Nanobody design against a CopY family transcriptional regulator

The target is a CopY family transcriptional regulator, or possibly one domain of it, from an unclassified member of Candidatus Melainabacteria.

Target sequence: MNTKQGNLENIILNALWNLEENYHEEINVANIQFKINVNNKKWAYTTVKTVLDRLVEKKLVTRVKQGKKYCYRSKISRESAGETAIKNLLKRYYNDNFSEFLRAIEKVKDENLLVTTR

Starting nanobody (VHH): QVQLQESGGGLVQPGGSLRLSCAASGSTSSIYTMGWYRQVPGKERELVATINTHGRTLFADSARGRFTISRGNAKNTVYLQMNNLKPEDTAVYYCWSFSGSWSYEETWGQGTQVTVSS

Computed backbone of the complex, before any changes:
Amino acid sequence: MNTKQGNLENIILNALWNLEENYHEEINVANIQFKINVNNKKWAYTTVKTVLDRLVEKKLVTRVKQGKKYCYRSKISRESAGETAIKNLLKRYYNDNFSEFLRAIEKVKDENLLVTTR
Amino acid sequence: QVQLQESGGGLVQPGGSLRLSCAASGSTSSIYTMGWYRQVPGKERELVATINTHGRTLFADSARGRFTISRGNAKNTVYLQMNNLKPEDTAVYYCWSFSGSWSYEETWGQGTQVTVSS
């Protein structure tokens, strides 16, 4: 997976899940764009639409036309996406060795605690 | 490993109502999104409605305002209440589910015929 392209896909998916949890209206490209353009981020509408349409092609997001605009829903839960990411890390970097993976998690946890407790 | 069973189709007069049911069996704990598509002969399947485990829905324009979608308490059954039916609603209606598990699999029912005719 392209790391830069995968990052924006994840940002958009997280925005979609957040909107689904807290926003009761139909979710379109502009809603997602507004959600991710916080903290001085400036993603163009066409860029957000392109990545959303790629997520539809990957069957991770459903879209439907309502009037002149497409509306979107996630097909997968945040939990399932996270579990899949964990399994992929295990396979790619740890040869499915759970002990090695847990050791790496503890190392990352210790570094994070040092940053947050300082 | 998910199986879908539809019921509730049939013949109804214009202005009438039908309730479609779909029961999922097998590895259902990974199902996040369920819904309904429909197909008129010679056309591609089109989305009618979806619902996720949090109750968030998505409707095609043709269904919005006339149809409702709901999910049973165990979340393994989905219902489509179709009101004010029109001849253009005549189609084979397919139950659909998307597994958010490792494989990201779509599952389709065998379809149930809905015919709206005087």
């Amino acid at each position: 997976m392209n790391t830069k392209q995968g990052n924006l896909e994840n940002i958009i998916l997280n925005a979609l899940w957040n909107l689904e949890e807290n926003y009761h209206e139909e979710i379109n490209v502009a809603n997602i764009q507004f959600k991710i353009n916080v903290n001085n981020k400036k993603w163009a509408y066409t860029t957000v639409k392109t990545v959303l349409d790629r997520l539809v092609e990957k069957k991770l997001v459903t879209r439907v036309k309502q009037g002149k605009k497409y509306c979107y829903r996630s097909k997968i839960s945040r939990e399932s996406a996270g579990e899949t990411a964990i399994k992929n890390l295990l396979k790619r970097y740890y040869n499915d060795n759970f002990s090695e993976f847990l050791r790496a998690i503890e190392k990352v946890k210790d570094e994070n605690l040092l940053v947050t407790t300082r | 490993q998910v199986q879908l069973q539809e019921s509730g189709g049939g013949l109804v007069q214009p202005g009438g109502s039908l309730r479609l049911s779909c029961a999922a069996s097998g590895s259902t704990s990974s199902i996040y999104t369920m819904g309904w598509y429909r197909q008129v002969p010679g056309k591609e399947r089109e989305l009618v409605a979806t619902i996720n485990t949090h109750g968030r829905t998505l409707f095609a324009d043709s269904a919005r305002g006339r149809f409702t979608i709901s999910r049973g308490n165990a979340k393994n059954t989905v219902y489509l209440q179709m009101n004010n039916l029109k001849p253009e609603d005549t189609a084979v209606y397919y139950c659909w589910s998307f597994s958010g598990s490792w494989s990201y699999e779509e599952t389709w029912g065998q379809g149930t015929q809905v015919t709206v005719s005087s």

The site spans strands, loops and helices, mixing charged target residues such as Glu20, Arg73 and Lys75 with nonpolar ones such as Val64 and Ile76. The nanobody meets it with all three binding loops (CDR1 to CDR3) and some framework. Numbering is sequential along each chain and follows no antibody scheme. Every structure and outcome here is computed, and none is measured. Each variant is compared with the baseline, the best design so far, and all swaps are in the binder.

Variant 1. Phe98Tyr + Ser101Glu underperforms the starting design in silico. In CDR3, Phe98 rests against the target's Lys59, Lys75 and Ile76, while Ser101 only grazes its Thr84. The variant has no reliable pose, so contacts cannot show whether the added hydroxyl or the added charge is responsible.

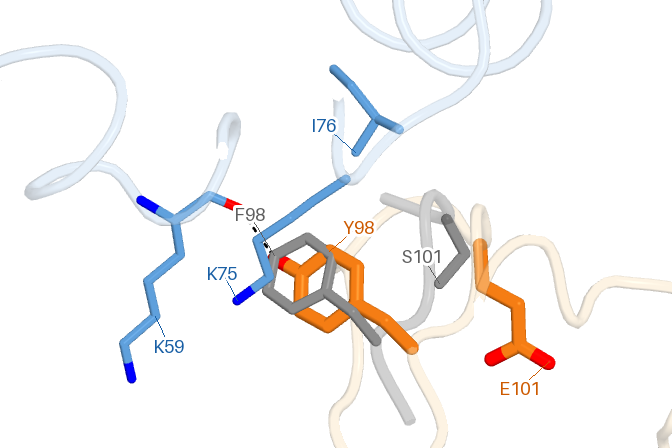
Phe98Tyr + Ser101Glu beside target Lys59, Lys75 and Ile76, with old side chains in gray, new ones in orange and target residues in blue. In every panel, a dashed line is a polar contact in that particular model; only those that persist from model to model count as bonds in the text.

Variant 2. Tyr32Lys is predicted to diminish binding. The CDR1 tyrosine lies along target Lys75, Ile76 and Ser77, and with lysine the binder cannot be placed confidently. Losing the ring's broad surface and adding positive charge near a target lysine are both plausible costs.

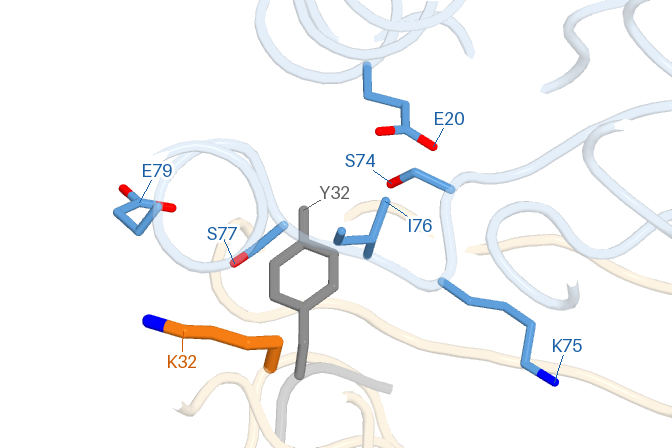
Tyr32Lys with target Glu20, Ser74, Lys75, Ile76 and Ser77.

Variant 3. With Tyr32Lys + Phe59Leu + Tyr104Asn, predicted binding is weaker. In the baseline, the backbone of CDR2's Phe59 hydrogen-bonds to target Gln66, and CDR3's Tyr104 covers target Leu60, Ile76 and Thr84, hydrogen-bonding to the last. No dependable pose emerges. Tyr32Lys is unfavorable alone, so the other swaps cannot be judged.

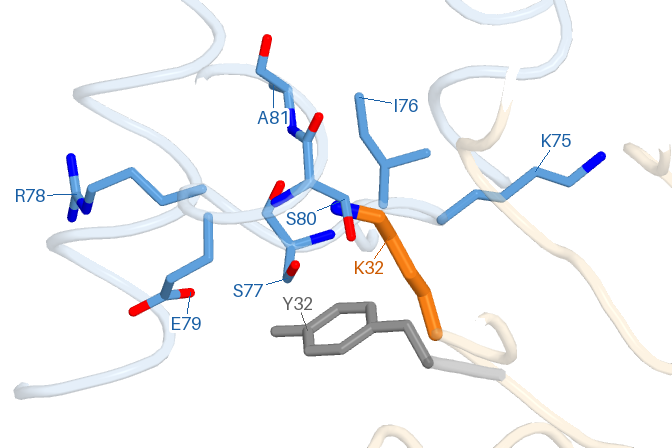
Tyr32Lys, with the variant laid onto the earlier design's pose, along target Lys75 to Ala81.

Variant 4. Leu58Thr + Tyr104Gln is less likely to bind, by the model. Leu58 in CDR2 sits against target Val64 and Arg73. Both swaps trade nonpolar surface for smaller, polar side chains, which may loosen the fit, but the pose is too uncertain to tell.

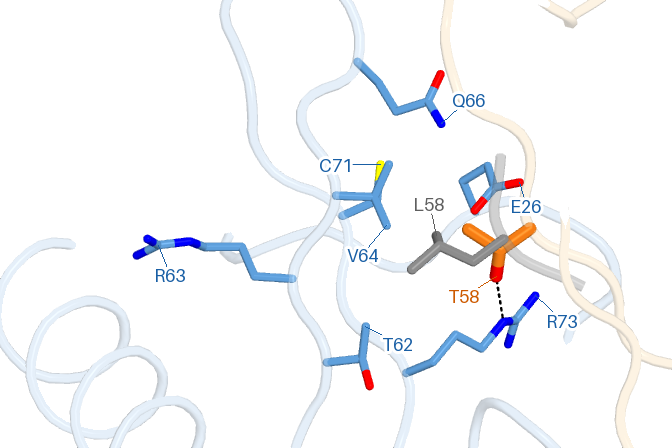
Leu58Thr among target Thr62, Val64, Cys71 and Arg73.

Variant 5. Arg56Leu outperforms the baseline in silico by a wide margin. The CDR2 arginine hydrogen-bonds to the target's Glu20 backbone and His24, whereas leucine nestles among its Glu20, Tyr23, His24, Glu25 and Arg73. A compact, neutral side chain probably suits the rings and carbon stems here, and avoids a positive charge beside target Arg73. Elsewhere, binder Tyr32 gains contact with target Ser74, and binder Tyr104 loses its hydrogen bond. This becomes the baseline.

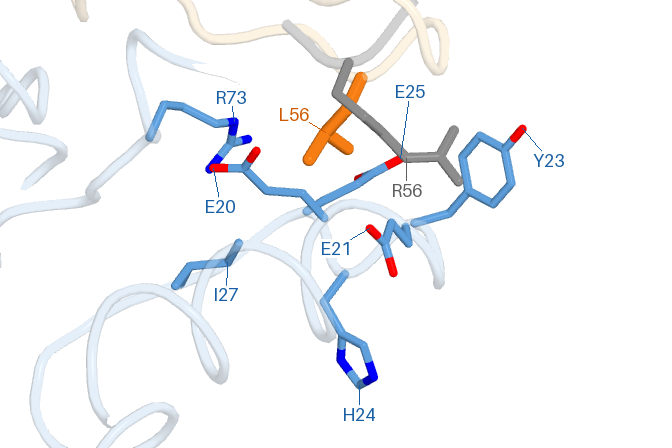
Arg56Leu with target Glu20, Tyr23, His24, Glu25 and Arg73.

Variant 6. Gly100Val + Trp102Tyr leaves predicted binding about the same. In CDR3, valine settles against target Ile76 and Ser80, where glycine offers little, but tyrosine keeps only a trace of tryptophan's contact with target Lys87. Binder Leu56 also slips off target His24. The gains and losses may cancel, and neither swap is kept.

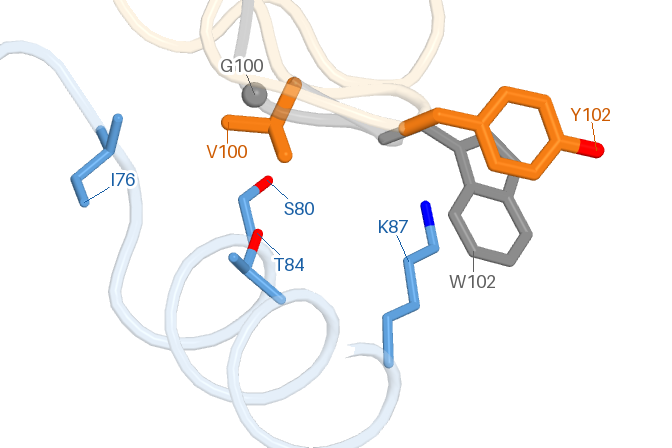
Gly100Val + Trp102Tyr near target Ile76, Ser80, Thr84 and Lys87.

Variant 7. Phe98Asn + Trp102Tyr + Tyr104Phe performs on a par with the baseline in silico. Asn98 largely gives up target Lys75 and Ile76, while Tyr102 moves from target Lys87 onto Leu60, Ile76, Ala81 and Thr84. Phe104 touches target Lys59 as well as Leu60, and the backbone of binder Gly100 gains hydrogen bonding with target Ser77. CDR3 seems able to rearrange and compensate. The baseline stands.

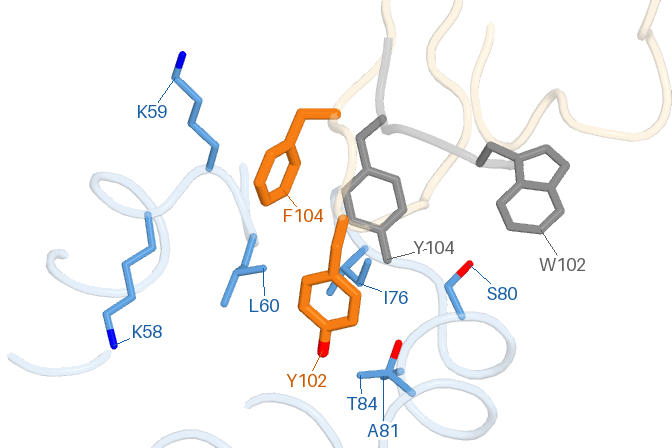
Trp102Tyr + Tyr104Phe, with the old binder laid onto the new pose, near target Lys59, Leu60, Ile76 and Thr84.

Variant 8. With Gly100Val alone, the modelled interaction is essentially unchanged. Glycine skims target Ser80 and Thr84, while valine makes fuller contact with Ile76 and Thr84. Binder Leu56 again loses target His24. There appears to be room for valine without a net benefit, and the swap is set aside.

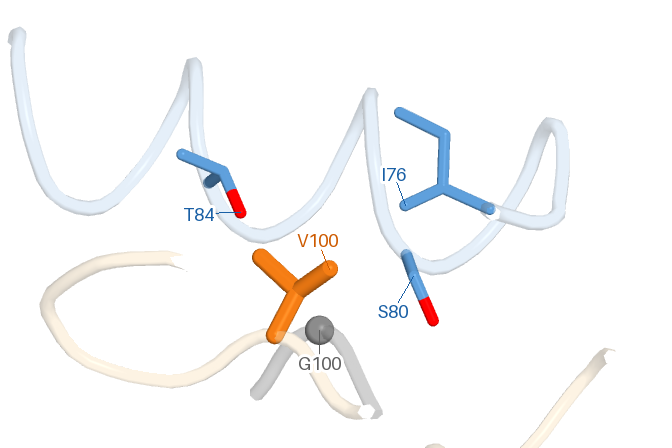
Gly100Val beside target Ile76, Ser80 and Thr84.

Variant 9. Trp102Tyr + Glu106Asp is predicted to boost binding. Both smaller CDR3 residues keep their predecessors' roles, Tyr102 against target Lys87 and Asp106 in a salt bridge with target Lys75. Binder Thr33 loses a hydrogen bond to the target's Ser74 backbone. The contacts do not explain the gain, and neither swap is tested alone. Both join Leu56 in the baseline.

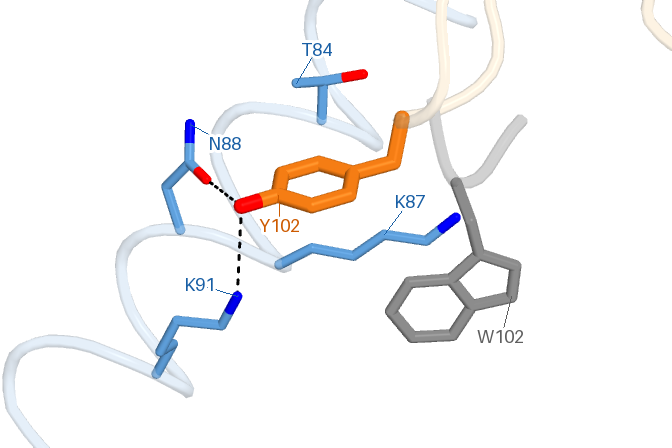
Trp102Tyr with target Thr84, Lys87, Asn88 and Lys91.

Variant 10. With Phe98Arg + Ser101Leu + Tyr104Gln, the modelled interaction gets much weaker, and no trustworthy pose remains. Ser101 has little contact to lose, but the rings at 98 and 104 together cover target Leu60, Lys75, Ile76 and Thr84. Polar replacements may suit that surface poorly, and arginine may be repelled by target Lys75.

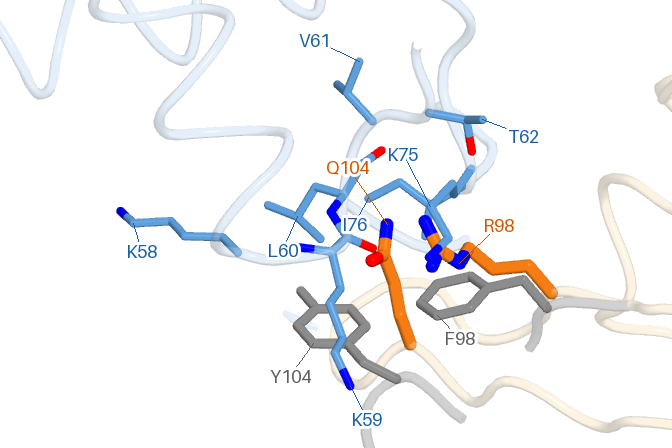
Tyr104Gln + Phe98Arg, with the variant laid onto the earlier design's pose, near target Lys59, Leu60, Lys75 and Ile76.

Variant 11. His54Tyr + Tyr104Val underperforms in silico. Either ring at CDR2 position 54 touches target Glu21, but valine at 104 only brushes target Leu60 and gives up Ile76 and Thr84. Binder Asn52 loses its hydrogen bond to target Glu20, and target Lys87 trades contact with binder Tyr102 for a bond to the Ser101 backbone. Thinner packing may contribute, though the two swaps cannot be separated.

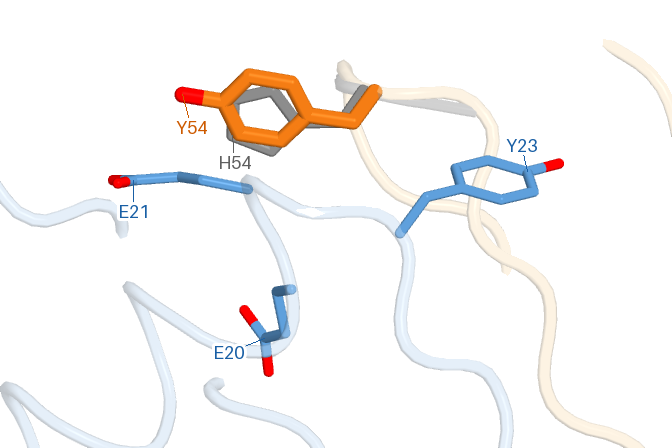
His54Tyr beside target Glu20, Glu21 and Tyr23.

Variant 12. For Phe98Val + Gly100Val + Tyr104Val, predicted binding is stronger. Val98 keeps target Lys75 but releases Ile76, Val100 now leans on target Ile76 and Ser80, and Val104 retains only Ile76 of the tyrosine's partners. Binder Trp96 also reaches target Thr62. Since Gly100Val is neutral alone and Tyr104Val belongs to an unfavorable pair, the valines may work by fitting together. All three are carried forward.

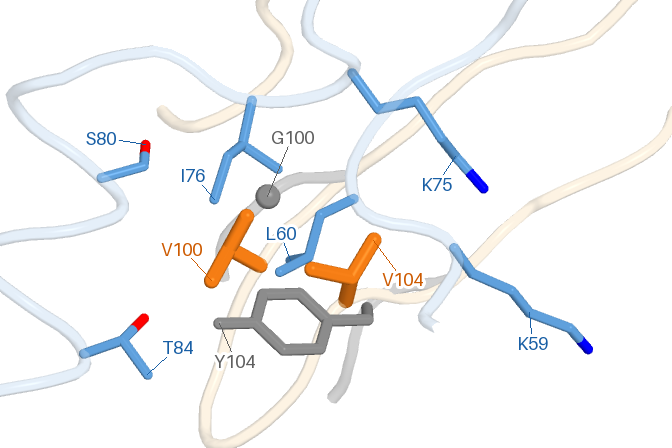
Tyr104Val + Gly100Val with target Leu60, Lys75, Ile76, Ser80 and Thr84.

Variant 13. Leu56Arg, a return to the starting residue, is predicted to diminish binding. Arginine hydrogen-bonds to the target backbone at Glu20, Glu21 and Tyr23 but lacks leucine's contact with Glu25 and Arg73. The binder's Asn52 and Ser101 lose their bonds to target Glu20 and Thr84. The new hydrogen bonds may not repay the cost of drawing a charged group out of water.

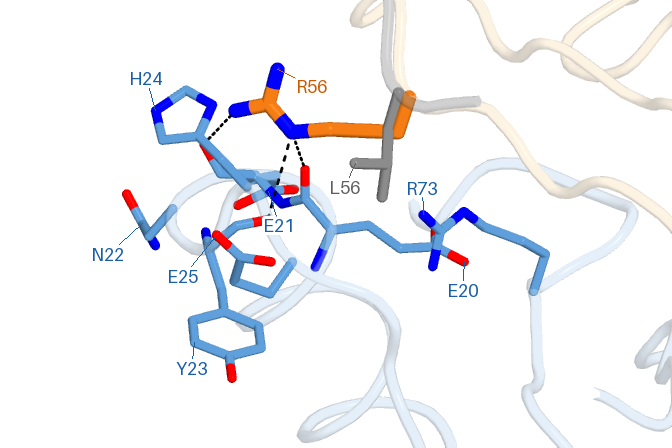
Leu56Arg among target Glu20 to Glu25 and Arg73.

Variant 14. Tyr32Leu + Trp96Gln + Asp106Glu makes the design less likely to bind, by the model. Leu32 still touches target Ile76 but cannot make tyrosine's hydrogen bond to Glu20. In CDR3, Gln96 loses most of tryptophan's contact with target Thr62 and Lys75, while Glu106 preserves the salt bridge. Either missing ring could matter, as could the longer acid.

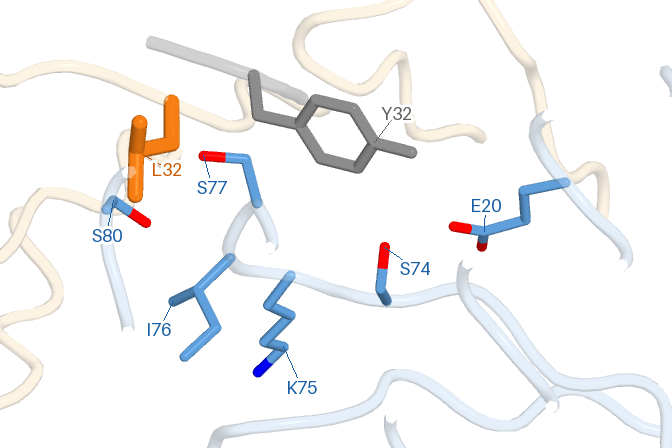
Tyr32Leu with target Glu20, Ser74, Ile76, Ser77 and Ser80.

Variant 15. Leu58Asp + Phe59Val underperforms severely in silico, and the binder adopts a different pose. Asp58 leaves target Val64 and Arg73 for a salt bridge with target Lys59, and binder position 59 loses its backbone bond to target Gln66. A charge probably fits poorly where leucine meets nonpolar surface, although the valine may share the blame.

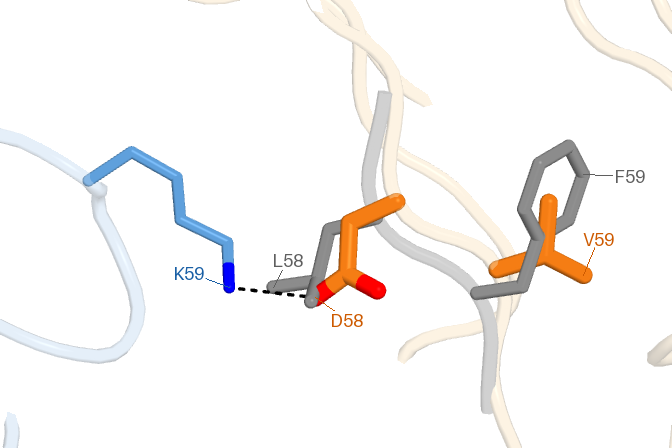
Leu58Asp + Phe59Val, with the old binder laid onto the new pose, and target Lys59.

Variant 16. With Leu58Phe, predicted binding is far weaker. The ring keeps target Val64 and Arg73 and spreads onto Glu26, Thr62, Arg63, Cys71 and Tyr72. Meanwhile, binder Tyr32 loses target Glu20 and Ser74, and binder Thr33 no longer rests against target Lys75. The extra bulk seems to gain local contact by levering CDR1 out of place.

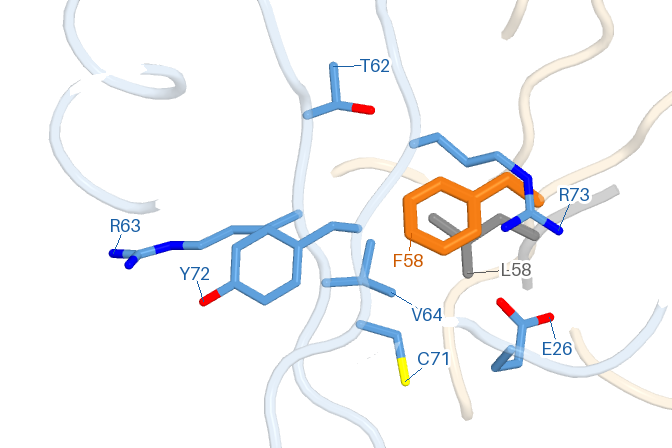
Leu58Phe among target Glu26, Thr62, Val64, Cys71 and Arg73.

Variant 17. Asn52His weakens the modelled interaction. The CDR2 asparagine hydrogen-bonds to target Glu20, whereas histidine lies against Glu20 and Arg73 and bonds to the Ser74 backbone. Binder Tyr32 also loses its bond to target Glu20, and binder His54 parts from target Glu21. The larger ring likely disrupts the hydrogen bonding around that Glu20 carboxylate.

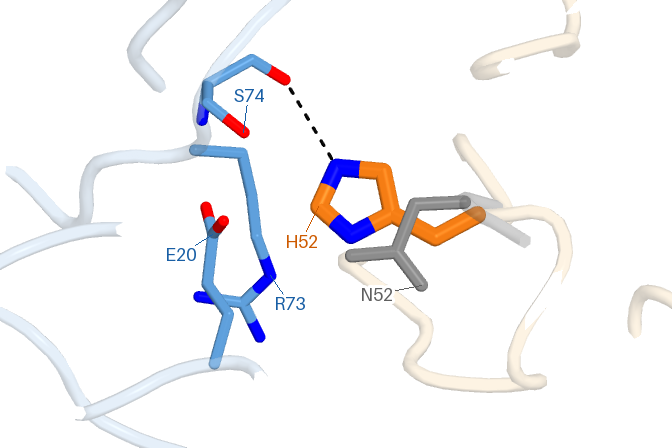
Asn52His beside target Glu20, Arg73 and Ser74.

Variant 18. Leu56Trp + Phe59Ile is much less likely to bind, by the model. Tryptophan touches target Glu20 and Glu21, abandoning Tyr23, Glu25 and Arg73, while Ile59 keeps the backbone bond to target Gln66. CDR1 loses the same contacts as with Leu58Phe. Excess bulk at 56 is a plausible cause, though it is not isolated.

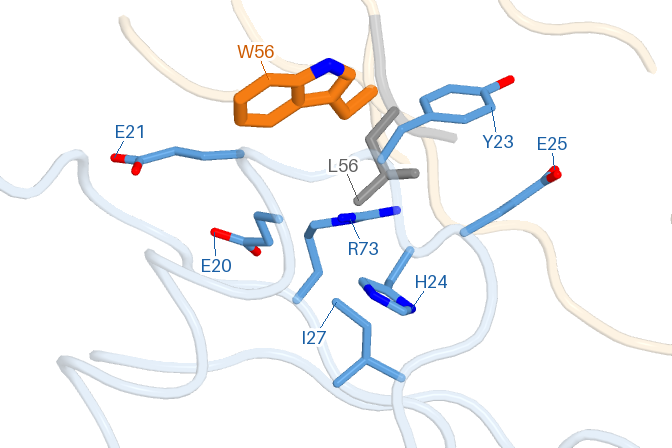
Leu56Trp with target Glu20, Glu21, Tyr23, Glu25 and Arg73.

Variant 19. Ser30Lys + Tyr32Ala + Leu56Ile is predicted to diminish binding sharply. In CDR1, Ser30 hardly reaches the target, whereas lysine brings a like charge near target Lys87. Ala32 retains only target Ile76, and Ile56 misses target Glu25. Target Glu20 loses its hydrogen bonds from binder positions 32 and 52. Repulsion and lost contact may add up.

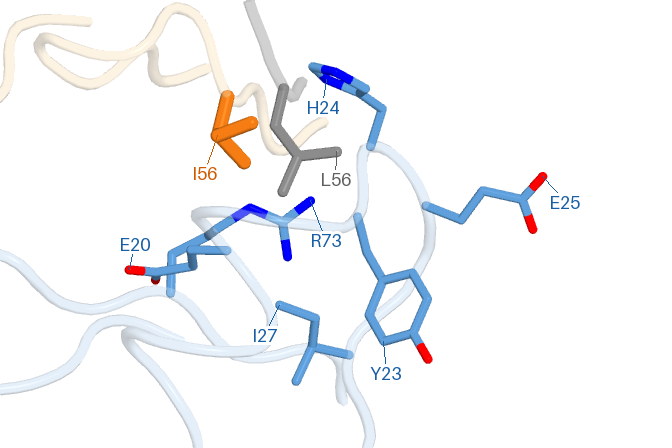
Leu56Ile among target Glu20, Tyr23, Glu25 and Arg73.

The best design overall is variant 12, which carries Arg56Leu + Phe98Val + Gly100Val + Trp102Tyr + Tyr104Val + Glu106Asp. It far outperforms the starting design in silico, and its interface is predicted with confidence.

Final sequence: QVQLQESGGGLVQPGGSLRLSCAASGSTSSIYTMGWYRQVPGKERELVATINTHGLTLFADSARGRFTISRGNAKNTVYLQMNNLKPEDTAVYYCWSVSVSYSVEDTWGQGTQVTVSS

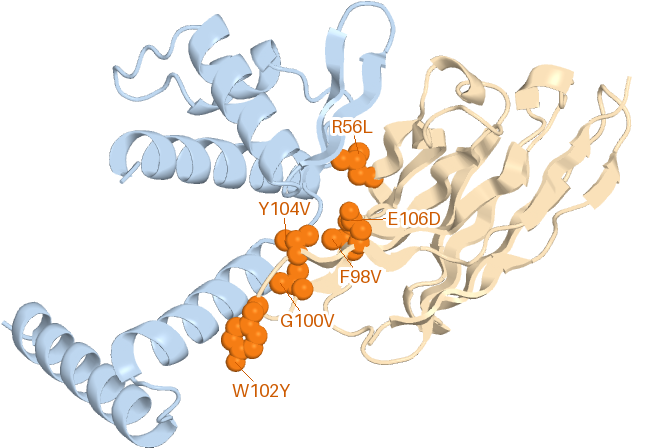
The whole final complex, with the target in pale blue, the binder in pale orange and side chains that differ from the start as orange spheres.

The predictions favor a binder with closely fitted CDR1 and CDR2 loops. The clearest preference is for leucine at 56, against target Glu20, Tyr23, Glu25 and Arg73. Single swaps also support leucine at 58, on target Val64 and Arg73, and tyrosine at 32 and asparagine at 52, both hydrogen-bonding to target Glu20. The binder's Thr33, Thr57 and Phe59 add hydrogen bonds involving backbone atoms, but their side-chain needs are not isolated.

CDR3 appears more adaptable, and its gains come in combinations. The favored arrangement has valines at 98, 100 and 104 around target Lys75 and Ile76, tryptophan at 96 against target Thr62 and Lys75, tyrosine at 102 on target Lys87, and aspartate at 106 paired with target Lys75.

The predictions disfavor positive charge at binder positions 32 and 56 and larger rings at 52 and 58. On the less certain evidence of combined swaps, they also disfavor tryptophan at 56, lysine at 30, nonaromatic residues at 32, and small polar or amide side chains at 58 and 104. Extra local contact is a poor trade when it displaces CDR1 or breaks the hydrogen bonds to target Glu20.